A lone tryptophan, one place from the C-terminus, is the most distinctive residue of the site considered here. It belongs to a GIY-YIG nuclease family protein from Xanthocytophaga flavus, and the sequence shown may be one domain of that protein. The binder is a nanobody, numbered sequentially rather than by an antibody scheme. All structures and binding effects described here are inferred by computation, not observed.

Target sequence: MYYYVYITTNPTKTTLYTGVTNDLARRMAEHRENRGNPGSFTGKYHCYKLLYYETFQNINDAISREKEIKLMKHDQKIALIQNQNPRMGFLWF

Starting nanobody: QVQLVEYGGGSVQAGGYLRLSCVASGSTFSDLFLGWYRQAPGKERELVASITNNGVLLYADSVKGRFTISRDNAKNTVYLQMNSLKPEDTAVYYCAAQDLSYNGEPYWGQGTQVTVSS

Predicted structure:
């Protein structure tokens, strides 16, 4: 079983969201369907564009990594993303 | 501008295996985010597997444990090893590449037919 820790953004790349899932393709579709919904962070801030993900086989490692990334300052998250995705391009699904 | 050519499609009985390959040209291959998608008749195109420029893997649930994506940057080639094939894997398989050095839409290959008979 694979687990994914991921970072999404809004279309203008001003707000970042960090999440964890065992099905990244389904989760991205859910974020897209929920855009504009004020009941969630990703809906309210339109964070449905995927920038970055990491893959784990152990759920506890994935949860620990998600917490670590959530504690990063914005600039630190940008640096993390840019190590894999230097131009901040939206990863296509 | 990236050009993609798929190889390795064909017909096989259930339980069989196939290996698809996709050769890319026209860009720096090591910068490409690469993937395999498939489209069965009457269905939407769906992600099968992808691999980032740094080797981070993603699989659709329907193929986990059966399919393996890999890349060989020296040969400008991305592979899909398909094991334990099922009739529901029958589809046209497309190679896709996104050049992460540019913020643009993916490039697509022409597709290759995979047919799995029971």
């Amino acid at each position: 079983m694979y687990y994914y820790v991921y970072i999404t953004t809004n279309p203008t790349k001003t707000t970042l969201y960090t999440g964890v899932t065992n099905d990244l393709a389904r989760r991205m579709a859910e974020h897209r369907e929920n855009r504009g919904n004020p009941g969630s962070f990703t809906g309210k801030y339109h964070c449905y564009k995927l920038l970055y993900y990491e893959t784990f086989q152990n759920i506890n490692d994935a949860i620990s990594r998600e917490k670590e990334i959530k504690l990063m300052k914005h600039d630190q998250k940008i640096a993390l993303i840019q190590n894999q995705n230097p131009r901040m391009g939206f990863l296509w699904f | 501008q990236v050009q993609l050519v798929e190889y390795g499609g064909g017909s096989v009985q259930a339980g069989g295996y196939l290996r698809l390959s996709c050769v890319a040209s026209g860009s720096t291959f090591s910068d490409l985010f690469l993937g395999w998608y498939r489209q069965a008749p009457g269905k939407e195109r769906e992600l099968v597997a992808s691999i980032t420029n740094n080797g981070v893997l993603l699989y659709a649930d329907s193929v986990k444990g059966r399919f393996t994506i890999s890349r060989d940057n020296a040969k400008n080639t991305v592979y899909l090893q398909m094991n334990s094939l099922k009739p529901e894997d029958t589809a046209v398989y497309y190679c896709a590449a996104q050049d992460l050095s540019y913020n643009g839409e993916p490039y697509w290959g022409q597709g290759t037919q995979v047919t799995v008979s029971s």

The site combines strands (Y4 and Y53 to T55), helical residues (L24, A25, Q84) and a C-terminal loop running from N85 to F93, which includes the tryptophan, W92. The starting design has no reliable modelled placement on the target. Each step mutates the incumbent, the best design so far, and is compared with it.

The first step combines V56H and L58I in CDR2 with Q98W in CDR3, and its predicted binding call is a loss. Neither design docks convincingly, so contacts cannot explain the difference. The start remains the incumbent.

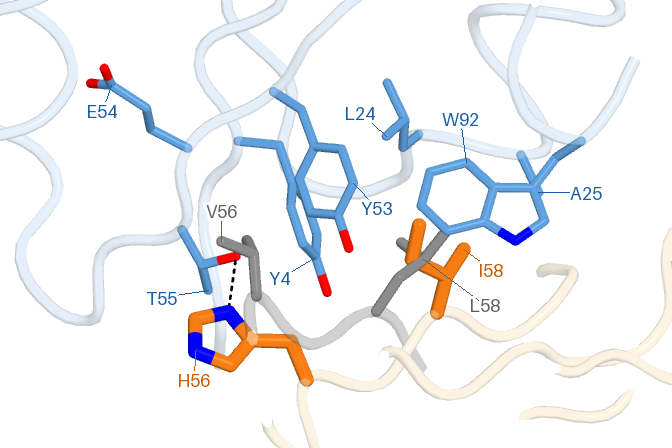
Binder mutations L58I and V56H near target Y4, L24 and Y53 to T55, with old side chains in gray, new ones in orange and target residues in blue. Each close-up shows one of several predicted models, with close polar atoms joined by dashes; the text goes by what most predictions agree on, which may be fewer bonds.

The variant with N53F, L57Y and S101R probably binds about as strongly as the start, according to the model. Adding aromatic rings to CDR2 and a positive charge to CDR3 leaves the placement uncertain, and none of these mutations is kept.

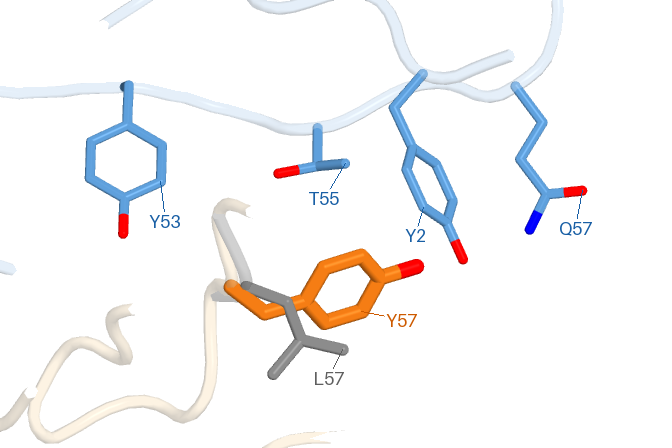
Binder mutation L57Y beside target Y2, Y53, T55 and Q57.

Following L100R, the binder is predicted to hold the target less tightly. A hydrophobic CDR3 side chain becomes a charged one, but without a trustworthy complex the cause is unclear. Leucine stays.

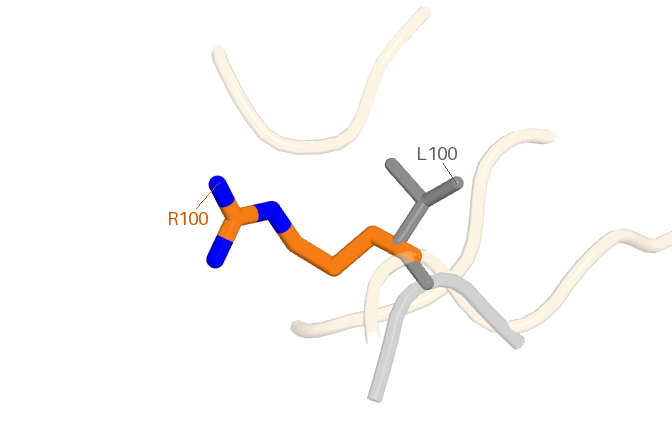
Binder mutation L100R, with the old binder laid onto the new pose and no target residue near enough to draw.

For S101Y, essentially no effect on affinity is expected. A large ring in place of this small CDR3 residue still yields no dependable binding mode, so the start stands.

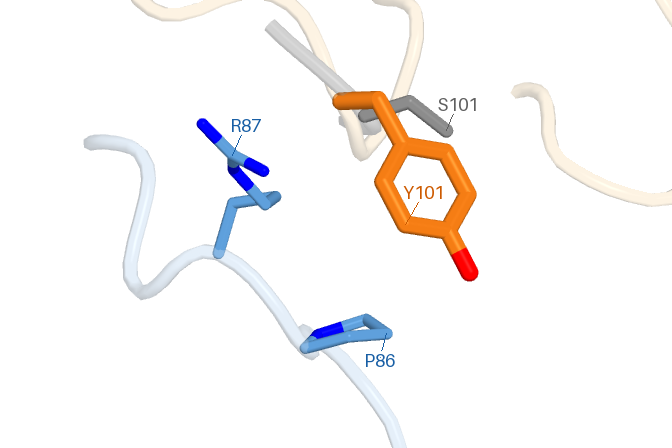
Binder mutation S101Y near target P86 and R87.

For F33Y in CDR1, the computed binding verdict is favorable. A well-defined complex now appears, in which the binder's Y33 lies against target Y53, L91 and W92 and hydrogen-bonds to the W92 backbone. The only addition is a hydroxyl, which plausibly fixes the ring's position on a largely hydrophobic surface. This variant becomes the incumbent.

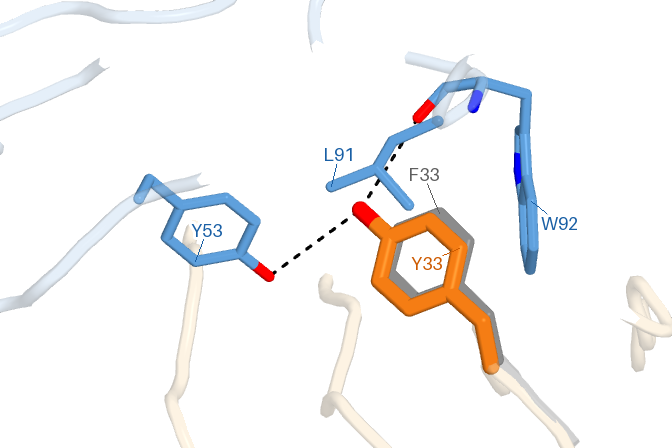
Binder mutation F33Y with target Y53, L91 and W92.

Together, D31N, L57P and Y102I make for a better predicted binder, and all are carried forward. Binder positions 31 and 102 have no persistent target contact before or after. L57 had a backbone hydrogen bond to target T55, whereas P57 only grazes target Y4, Y53 and T55, and the neighboring binder residue V56 now rests on T55. Proline may stiffen CDR2 usefully, but the contacts do not clearly explain the gain or assign it to one mutation.

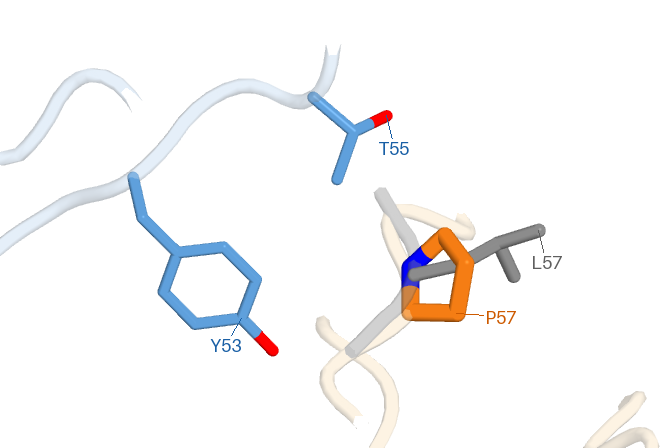
Binder mutation L57P beside target Y53 and T55.

The modelled call for Y33V, P57L and S101G is a large loss. The complex becomes uncertain again, so neither the contacts of binder Y33 nor the backbone bond from binder S101 to target R87 can be confirmed. Valine lacks both the ring and the hydroxyl of tyrosine, making it a likely cause, although the other mutations also allow more backbone freedom. The incumbent is unchanged.

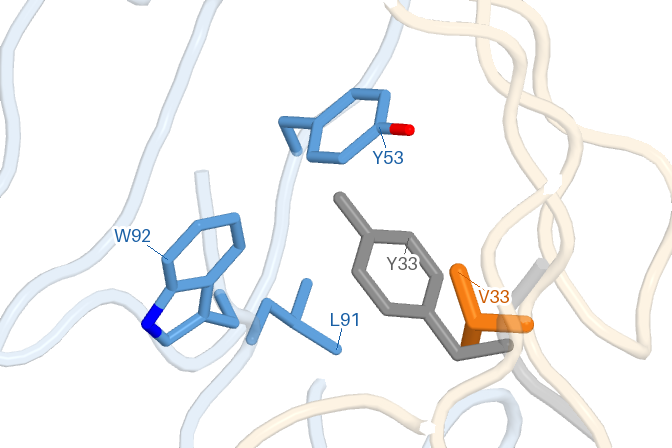
Binder mutation Y33V with target Y53, L91 and W92.

The Y33F variant is predicted to bind less strongly. Phenylalanine still sits on target Y53 and L91, but both the packing and the hydrogen bond with W92 disappear. This reversal isolates the hydroxyl and supports its value in this design, so tyrosine is retained.

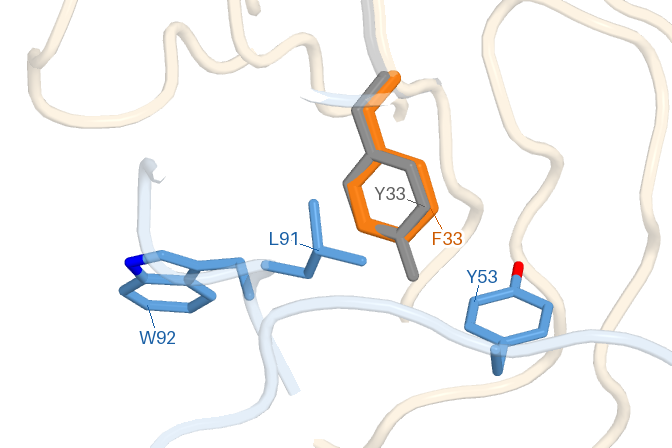
Binder mutation Y33F with target Y53, L91 and W92.

With L58N, Y59H and N103G, the binder is expected to grip the target less tightly. Its N58 meets target Y4, L24 and Y53 as leucine did, but brings a polar amide to that hydrophobic patch. Its H59 only brushes target Y4, whereas Y59 lay against Y2 and made a backbone hydrogen bond to Y4. At binder position 103, light contacts with target K13, R87, G89 and F90 shrink to R87 alone. Any of these could contribute, and the set is dropped.

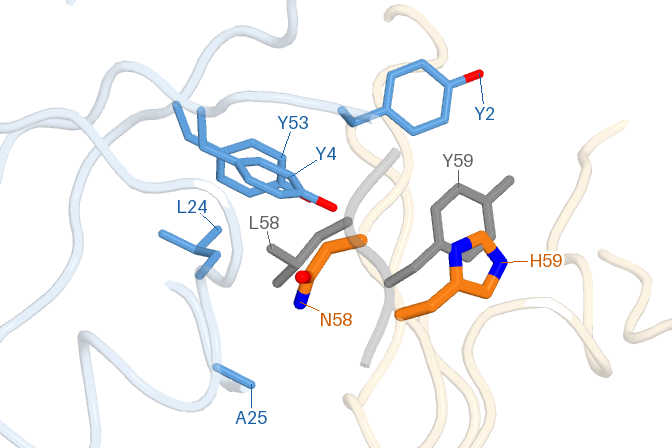
Binder mutations L58N and Y59H near target Y2, Y4, L24, A25 and Y53.

The predicted effect of L58R on affinity is strongly detrimental. Leucine nestles among target Y4, L24 and Y53, while the arginine variant has no credible placement. The patch probably cannot accommodate a long, charged side chain that is costly to strip of water. L58 stays.

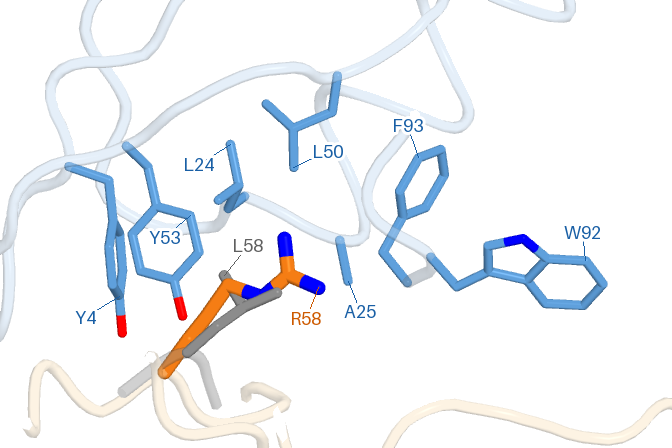
Binder mutation L58R with target residues including Y4, L24, A25 and Y53.

For T52Y, the modelled verdict is unfavorable. The larger side chain keeps threonine's contacts with target Y53 and Q84 and also reaches L91, while binder P57 gains a backbone bond to target T55. However, binder Y33 loses its packing and hydrogen bond with target W92, and binder N53 loses its bond to the backbone of target Q84. The added bulk seems to displace its neighbors, and threonine is kept.

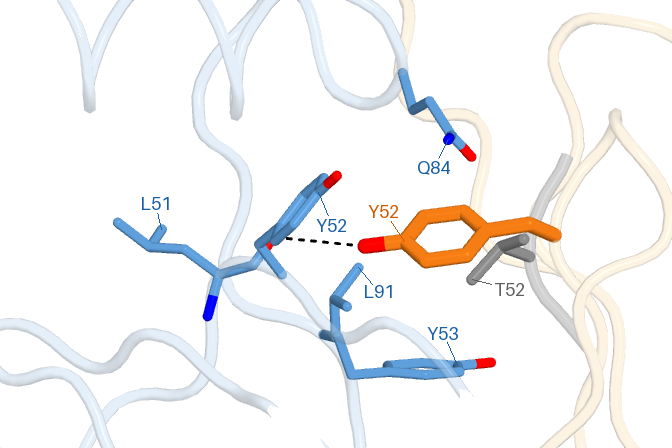
Binder mutation T52Y among target L51, Y52, Y53, Q84 and L91.

By prediction, Y33L makes for a much worse binder and is not adopted. Leucine touches only target L91, giving up Y53 and W92. The variants at this position suggest that hydrophobicity alone is insufficient: an aromatic ring spans target Y53 and L91, and the hydroxyl extends its reach.

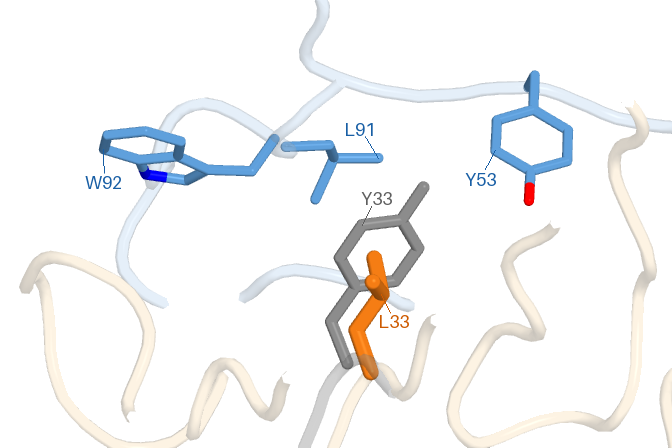
Binder mutation Y33L with target Y53, L91 and W92.

The computed call for S50R, N54D and P106L is a large loss. In the incumbent, S50 lightly touches target Y53, N54 skims target N83 and Q84, and P106 rests on target W92. The variant has no reliable binding mode. Arginine may crowd the space beside the target's Y53, but the mutations cannot be separated, and all are discarded.

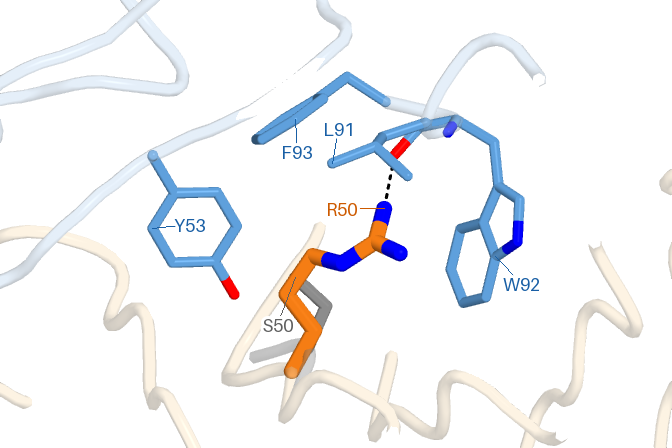
Binder mutation S50R near target Y53, L91, W92 and F93.

The L58F variant is expected to bind less strongly. Phenylalanine keeps the contacts with target Y4, L24 and Y53 and adds A25, and binder E105 comes to lie on target W92. These extra contacts do not explain the loss, though a rigid ring may fit the patch less comfortably than leucine, which is retained.

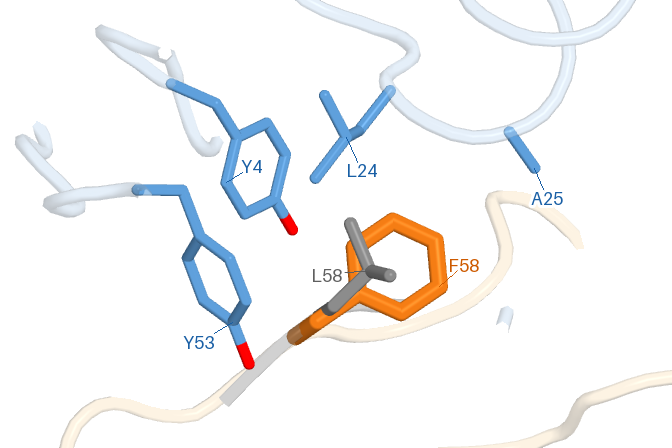
Binder mutation L58F with target Y4, L24, A25 and Y53.

Following V56N, the binder is predicted to hold the target far more tightly. Asparagine preserves valine's backbone bond to target Y53 and its packing on Y53 and E54, while a side-chain hydrogen bond to the T55 backbone replaces packing on that residue. Binder P57 now packs and forms a backbone bond with target T55, although binder Y33 stops packing on target W92. A short amide apparently suits the exposed backbone of this strand, which valine's side chain cannot hydrogen-bond. This is the new incumbent.

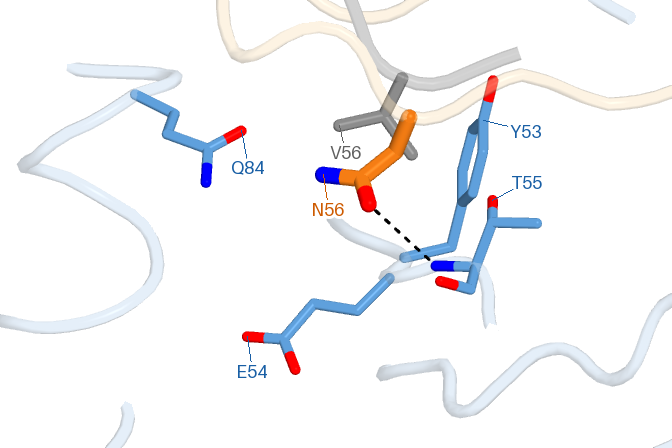
Binder mutation V56N with target Y53, E54, T55 and Q84.

The expected effect of Q98K, N103D and E105D on affinity is beneficial, and all are kept. Binder Q98 had hydrogen-bonded to the backbone of target F90 and W92, whereas K98 lies along target G89, F90 and F93, presumably using its long hydrocarbon stem. Binder D103 retains only a light touch on target R87, having left K13 and G89, and D105 loses the faint contact that E105 made with target W92. The target's tail also changes partners: F93 now meets binder Y33 and P106, while W92 leaves P106 for binder L47, which previously touched F93. Binder Y33 gives up its bond to the W92 backbone, so that bond appears dispensable in this arrangement. The repacking may underlie the gain, but no single mutation can be credited.

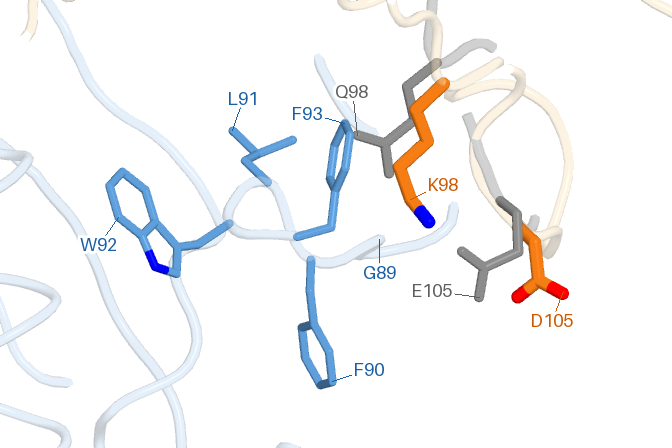
Binder mutations Q98K and E105D near target G89 to F93.

This last incumbent is the best design overall, with a confidently modelled interface and far better predicted binding than the start. It carries D31N, F33Y, V56N, L57P, Q98K, Y102I, N103D and E105D.

Final nanobody: QVQLVEYGGGSVQAGGYLRLSCVASGSTFSNLYLGWYRQAPGKERELVASITNNGNPLYADSVKGRFTISRDNAKNTVYLQMNSLKPEDTAVYYCAAKDLSIDGDPYWGQGTQVTVSS

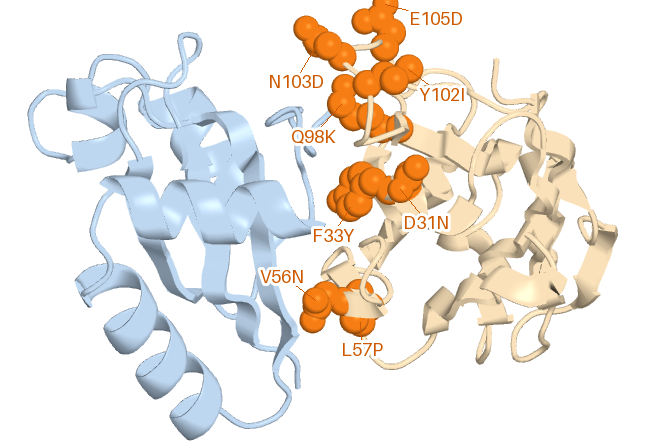
The whole final complex, with the target in pale blue, the binder in pale orange and side chains that differ from the start as orange spheres.

The predictions favor a binder that follows the target's Y53 to T55 strand with CDR2 and encloses its aromatic tail. On the binder, they favor tyrosine at 33 to span target Y53 and L91, asparagine at 56 to bond with the T55 backbone, and leucine at 58 for the patch formed by target Y4, L24 and Y53. Compact residues at binder positions 50 and 52 sit beside target Y53, while binder P57 and Y59 make backbone bonds to target T55 and Y4, respectively. Binder Y33, Y37, K98, P106 and W108 surround target F93, and binder L47 covers target W92, though most of these positions were not tested singly. The predictions disfavor aliphatic residues at 33, a bulky ring at 52, and arginine or phenylalanine at 58. Extra contacts from a larger side chain do not by themselves improve modelled binding.